Designing an antibody against a Fis-like protein

A lysine on one of the target's helices faces a cluster of antibody aspartates. The target is a putative Fis-like DNA-binding protein from Pseudomonadota, possibly just one domain of it. The binder is an antibody Fv with a heavy chain (HC) and a light chain (LC), each numbered sequentially. All structures and outcomes here are computational predictions, and none has been measured experimentally.

Target sequence: MDDSSETGSGVSLESAVTRSLEKYFENLRGYEPLPLYTMVISTVEKPLLIYAMKLARGNKCEAARLLGINRNTLHTKLKQHNLI

Starting design: VH: DVQLQESGPSLVKPSQTLSLTCSVTGDSITTEIWSWIRKFPGNRLEYMGYVDDDGDTYYNPSLKSRISITRDTSKNQYYLDLNSVTTEDTATYYCANLSDGYWGQGTLVTVSA VL: DIVLTQSPATLSVTPGNSVSLSCRASQSISLALHWYQQKSHESPRLLIKYADVLDSGIPSRFSGSGSGTDFTLSINSVETEDFGMYFCQQGDSLPLTFGGGTKLEIK

Here is the predicted structure of the unmutated complex.
Amino acid sequence: MDDSSETGSGVSLESAVTRSLEKYFENLRGYEPLPLYTMVISTVEKPLLIYAMKLARGNKCEAARLLGINRNTLHTKLKQHNLI
Amino acid sequence: DVQLQESGPSLVKPSQTLSLTCSVTGDSITTEIWSWIRKFPGNRLEYMGYVDDDGDTYYNPSLKSRISITRDTSKNQYYLDLNSVTTEDTATYYCANLSDGYWGQGTLVTVSA
Amino acid sequence: DIVLTQSPATLSVTPGNSVSLSCRASQSISLALHWYQQKSHESPRLLIKYADVLDSGIPSRFSGSGSGTDFTLSINSVETEDFGMYFCQQGDSLPLTFGGGTKLEIK
Repeated sequence: MDDSSETGSGVSLESAVTRSLEKYFENLRGYEPLPLYTMVISTVEKPLLIYAMKLARGNKCEAARLLGINRNTLHTKLKQHNLI
Repeated sequence: DVQLQESGPSLVKPSQTLSLTCSVTGDSITTEIWSWIRKFPGNRLEYMGYVDDDGDTYYNPSLKSRISITRDTSKNQYYLDLNSVTTEDTATYYCANLSDGYWGQGTLVTVSA
Repeated sequence: DIVLTQSPATLSVTPGNSVSLSCRASQSISLALHWYQQKSHESPRLLIKYADVLDSGIPSRFSGSGSGTDFTLSINSVETEDFGMYFCQQGDSLPLTFGGGTKLEIK
């Protein structure tokens, strides 16, 4: 059973990514796609970081703990996404 | 703990450069992102730009090449230079750390002949 | 630039009553919406971050809600010290932008 991406809502993260990619390519209309790896990772990462910062009430150390990454890595990612 | 204080002239003539200093106490400017924001008459706020913990900068495209933000880590200060000002640059200028919600008291700069 | 539209521009209220202030973004900003209070001759004060998280020391009568494009600041049982300007600010994209503000005044 493939539940690793679900949190009990019935919509899996895996299916959401696939559906978004299908829509992206439908709308691309013959243009060259962006680099897919970076596009997908950046698109998922930004809302993940926002949500973790919200759960942590703005505390970077706590947000890093929730995300399972070190604080310096979190700081770099937040800068990359213009979130600080 | 963290305090920011703006300083500089309150009156600048058109075509001159507006120069302001933000003095930061209670934290090192090498660890956070430090911004300038201004508030025009009529309560419109404009984000001007930042200097980050690595000394890299961002400038709002609306200010084009008129803006420069620099820092002096030995004094724990960062600076705003806005070139070629006009009366439309009259505003209250704030320095701030937006991620933690710290703002200076603000300084009114009037651009007038 | 992301435009934040605040409404109403002015909101008159009798102390003890509750109010809601609206902020609408021109495109989705996820949860990256923050609320500030600014009284005359003071600096902006951060009230709420990430749509609904109260900043430290902010009274619990303040609350926020929303995501994406539509956000609300609510003040339950307005007190006299609450009168002043309220701004929303998006933290999603550079340049950071602010709403035009809502003036909360005594009725």

That lysine is K79. Residues marked HC or LC belong to the binder, and all others to the target. Each mutant is compared with its parent, the best design so far.

How does L to I at LC position 94 affect predicted binding? The mutant probably matches the parent. Both side chains rest against N82 from CDR-L3, so the branching of this hydrophobic residue seems to matter little.

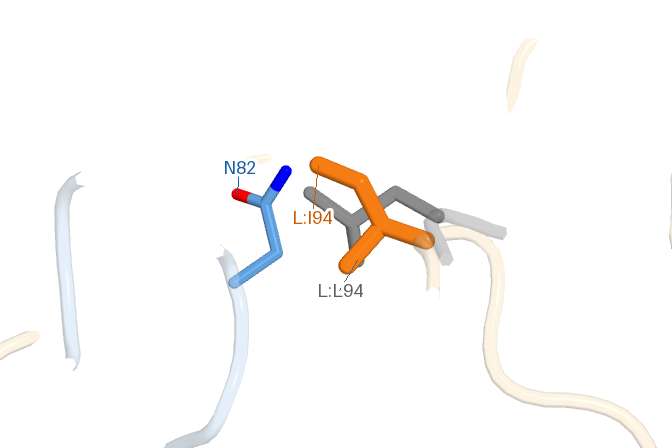
L to I at LC position 94 beside target N82, with the old side chain gray, the new one orange and target residues blue. Throughout, dashed lines are the polar contacts of just the one model drawn; the text follows the consensus of the predictions, so the two can differ.

Would I to V at HC position 33 be expected to weaken binding? No, it is predicted to stay about the same. Isoleucine in CDR-H1 touches K79 and I84, while the shorter valine reaches only I84. A new salt bridge between HC E32 and R71 may offset the loss.

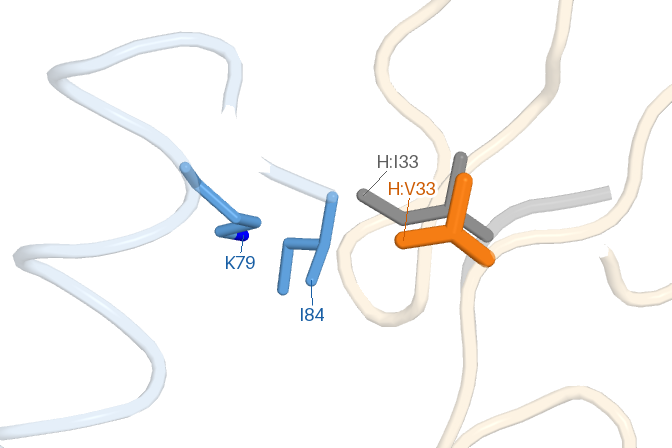
I to V at HC position 33, with target K79 and I84.

Does D to Q at LC position 52 make the modelled binder stick better? No, predicted binding stays roughly where it was. This CDR-L2 residue trades a salt bridge with K54 for a hydrogen bond and packing against it, so a neutral polar partner appears sufficient.

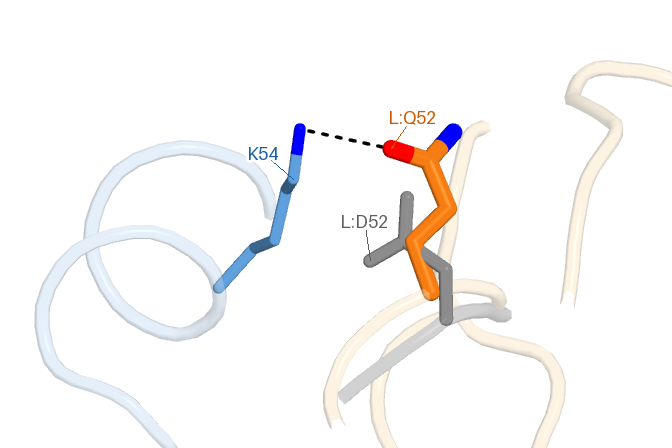
D to Q at LC position 52, with target K54.

Would a mutant with V to S at LC position 53 and S to V at LC position 93 beat the parent? Probably not; it is expected to fall short. LC V53 packs against K54 and R57. Serine keeps the R57 contact but meets K54 through a backbone hydrogen bond instead. LC S93 only grazes K46, and valine there finds no lasting contact. Either change could be responsible, and the HC E32 bridge to R71 appears without rescuing the mutant.

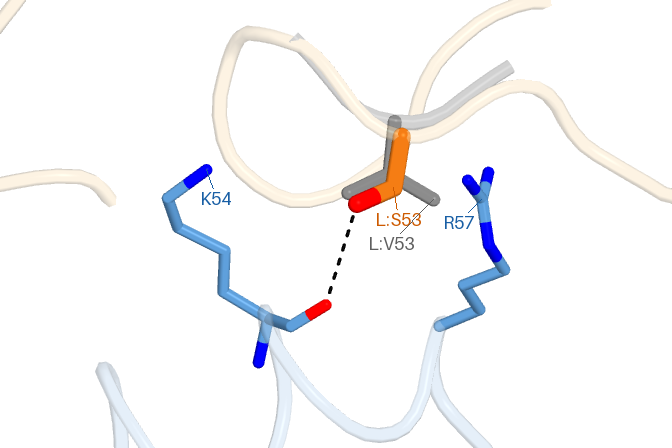
V to S at LC position 53, with target K54 and R57.

Is computed binding tighter, looser or the same with D to V at HC position 53? Looser, the model predicts. This CDR-H2 aspartate hydrogen-bonds to H75, packs against it and forms a salt bridge with K79. Valine can supply neither polar interaction, a plausible cause, though the mutant cannot be placed reliably enough to read its contacts.

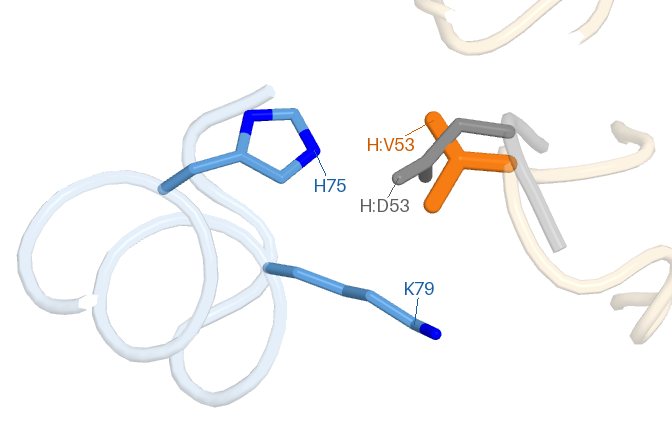
D to V at HC position 53, with target H75 and K79.

What happens with V to A at LC position 53 and D to Q at LC position 92? The mutant is predicted to underperform the parent. Alanine still touches R57 but no longer K54. Glutamine keeps the backbone hydrogen bond from LC position 92 to K46 but loses the salt bridge. Both losses may count, despite gains for HC E32 with R71 and LC L31 with K54.

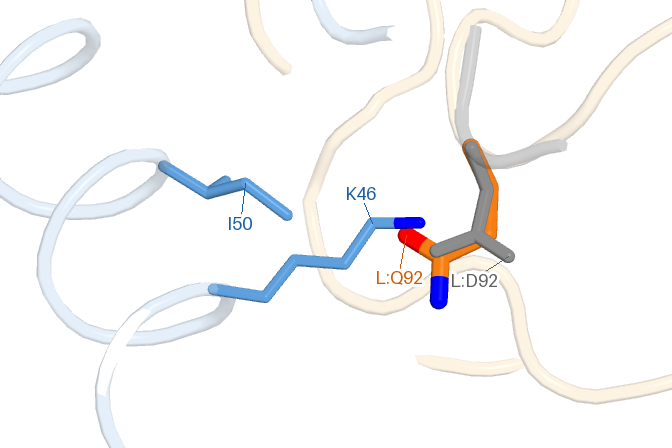
D to Q at LC position 92, with target K46 and I50.

Would S to Y at LC position 30, with L to G at LC position 54, be expected to bind less well? No, about as well, by prediction. The serine in CDR-L1 hardly reaches I50, whereas tyrosine lies against K46 and I50. Glycine replaces a faint touch on R57 with a backbone hydrogen bond. These added contacts bring no evident net benefit, and the parent stays.

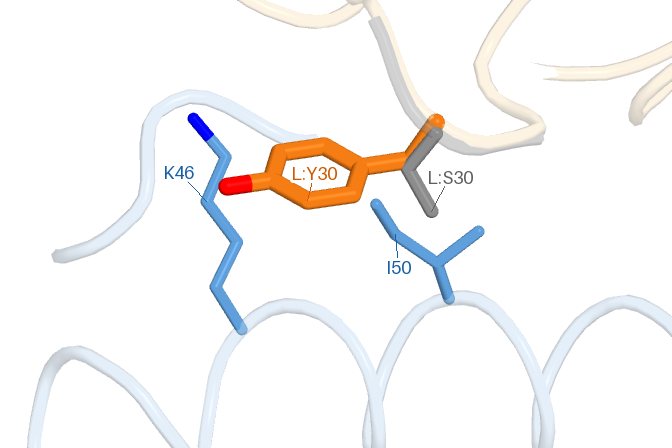
S to Y at LC position 30, with target K46 and I50.

Does Y to R at LC position 50, with L to G at LC position 54, improve the modelled grip? No, predicted binding is far worse. The tyrosine packs against M53 and K54, the leucine just brushes R57, and the mutant has no dependable modelled position. Since the glycine was tolerated in the previous pairing, suspicion falls on arginine, which removes an aromatic ring and brings positive charge toward K54 and R57.

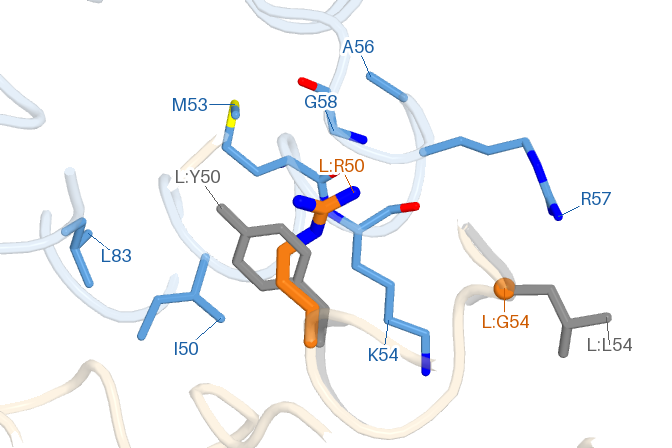
Y to R at LC position 50 and L to G at LC position 54, laid onto the parent's pose, with target residues including M53, K54 and R57.

If S to M at HC position 99 were built, would it be expected to beat the parent? Most likely, yes. Serine in CDR-H3 contacts only I84, while methionine reaches K60, L78 and I84. Its long, flexible, nonpolar side chain seems to fill space that serine leaves empty. HC I33 also gains contact with H75, HC Y50 with I84, and HC E32 bridges to R71. This mutant becomes the parent.

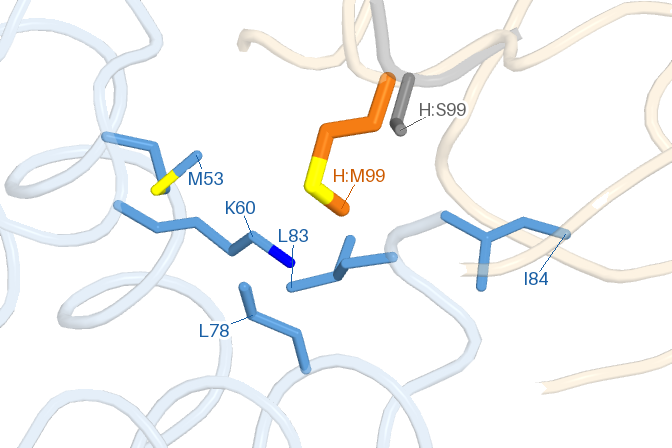
S to M at HC position 99, with target residues including K60, L78 and I84.

Is predicted binding tighter, looser or the same for T to R at HC position 31? About the same, as modelled. Both residues only skim R71 and H75, so this CDR-H1 position is probably too peripheral for the added charge to matter.

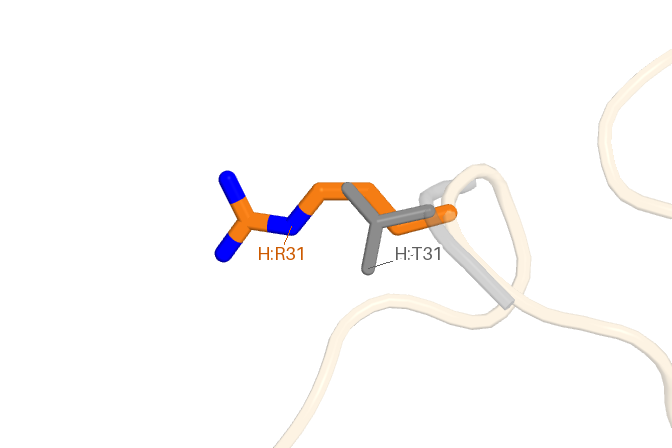
T to R at HC position 31, with no target residue close enough to be drawn.

How does the binder fare with L to Y at LC position 31 and Y to L at LC position 50? It is predicted to bind less well than the parent. LC position 31 shifts its packing from Y51 to I50 and K54. At LC position 50, leucine keeps M53 and K54 but loses the tyrosine's contact with I50. The hydrogen bonds from LC K49 and LC L54 to R57 also vanish, suggesting that the swap disturbs the fit beyond the two changed residues.

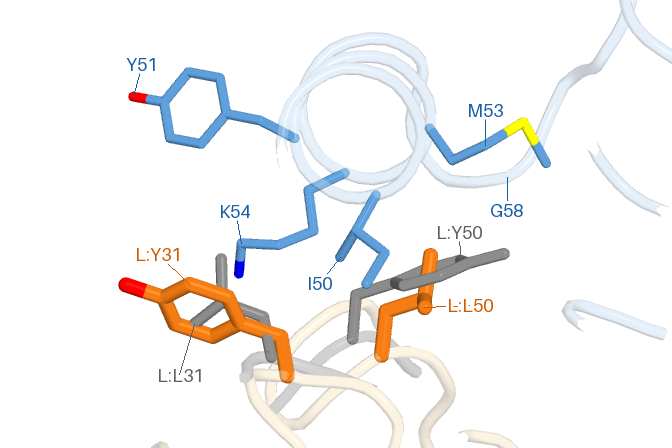
L to Y at LC position 31 and Y to L at LC position 50, with target residues including I50, Y51, M53 and K54.

Would I to G at HC position 33, with L to V at LC position 96, be expected to bind less well? Yes, the prediction is weaker binding. HC I33 packs against H75, K79 and I84, and LC L96 against I84, but neither smaller replacement holds a contact. LC A32 gains I50, while HC E32 loses R71. Stripping packing from around I84 is a likely cause, though the two changes cannot be separated.

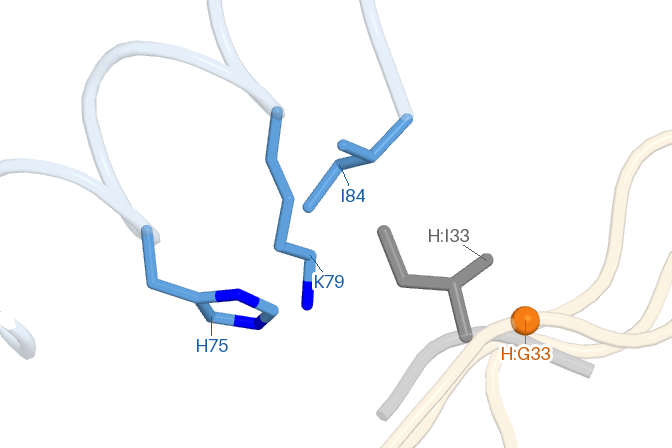
I to G at HC position 33, with target H75, K79 and I84.

Does D to M at HC position 53 strengthen computed binding? No, it is predicted to make binding worse. Methionine still lies against H75 but gives up the hydrogen bond to it and the salt bridge to K79. HC I33, HC D52 and HC D54 also lose contacts with K79, and gains elsewhere, including a bridge from HC D56 to that lysine, do not compensate. Together with the valine result, this suggests the position needs the aspartate's polar interactions.

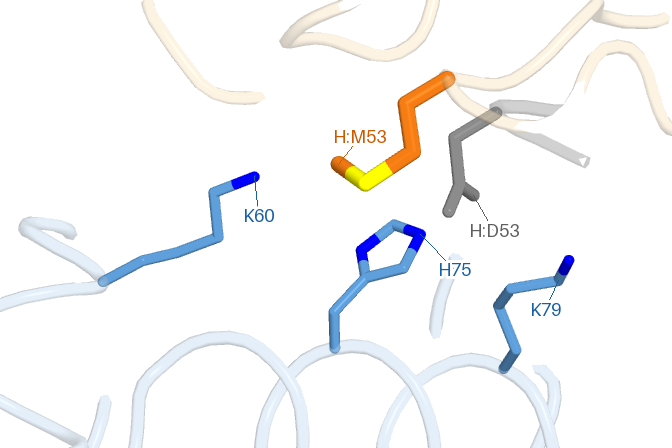
D to M at HC position 53, with target K60, H75 and K79.

Would S to K at LC position 30 and L to K at LC position 96 together be expected to outdo the parent? Most likely, yes. Where serine scarcely met I50, LC K30 packs against P47 and I50, although its charge sits close to K46. LC K96 exchanges packing on I84 for a hydrogen bond to the N82 backbone. LC A32 gains I50, while HC Y50 loses I84 and LC V53 loses K54. The new contacts apparently outweigh the losses and any repulsion, but neither lysine can be credited alone. Both are carried forward into the new parent.

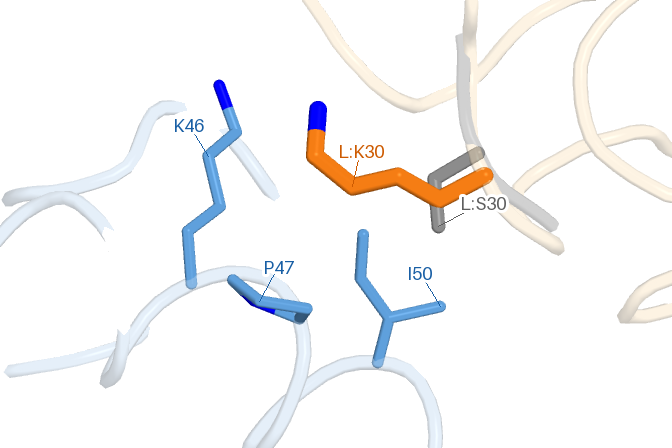
S to K at LC position 30, with target K46, P47 and I50.

Is predicted binding tighter, looser or the same with I to N at HC position 33 and G to P at LC position 91? Looser, according to the model. Asparagine keeps the contact with I84 and hydrogen-bonds to its backbone, but loses K79. Proline, like glycine, only brushes N82 and L83. Valine at HC position 33 also lost K79 without harm, so the contacts alone do not explain the drop. Added polarity or a stiffer CDR-L3 may contribute.

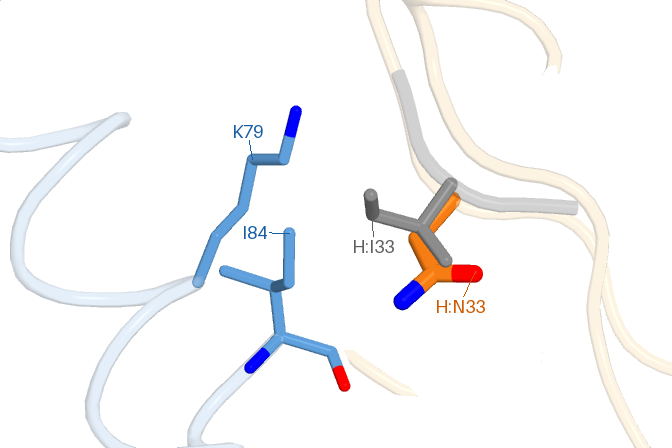
I to N at HC position 33, with target K79 and I84.

The best design overall carries HC M99, LC K30 and LC K96. It is predicted to bind far better than the starting design, with a confidently modelled interface.

Final design: VH: DVQLQESGPSLVKPSQTLSLTCSVTGDSITTEIWSWIRKFPGNRLEYMGYVDDDGDTYYNPSLKSRISITRDTSKNQYYLDLNSVTTEDTATYYCANLMDGYWGQGTLVTVSA VL: DIVLTQSPATLSVTPGNSVSLSCRASQSIKLALHWYQQKSHESPRLLIKYADVLDSGIPSRFSGSGSGTDFTLSINSVETEDFGMYFCQQGDSLPKTFGGGTKLEIK

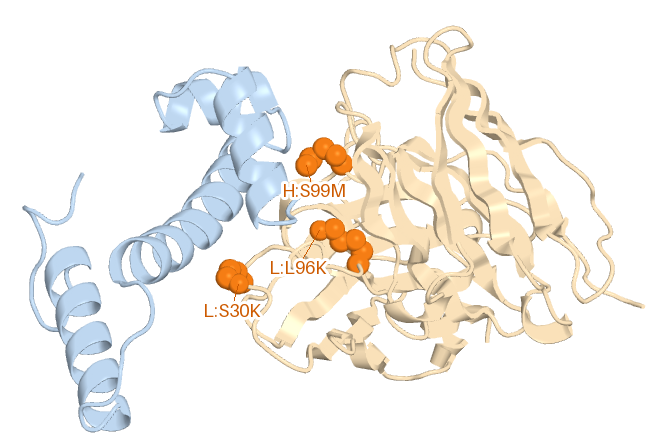
The final complex, with the target pale blue, the binder pale orange and side chains that differ from the start as orange spheres.

The predictions favor acidic side chains facing the target's lysines: HC D52, D53 and D54 around K79, HC E32 toward K60 and R71, and LC D92 at K46. At LC position 52, glutamine serves about as well as aspartate. They also favor nonpolar packing near I84, with methionine at HC position 99 and isoleucine or valine at HC position 33, and keeping LC L31 and LC Y50 against the stretch from I50 to K54. Lysines at LC positions 30 and 96 are favored as a pair.

The predictions argue against replacing HC D53 with a hydrophobic residue. Less certainly, because these changes came in pairs, they argue against replacing LC Y50, especially with arginine, shrinking LC V53, or putting glycine or asparagine at HC position 33.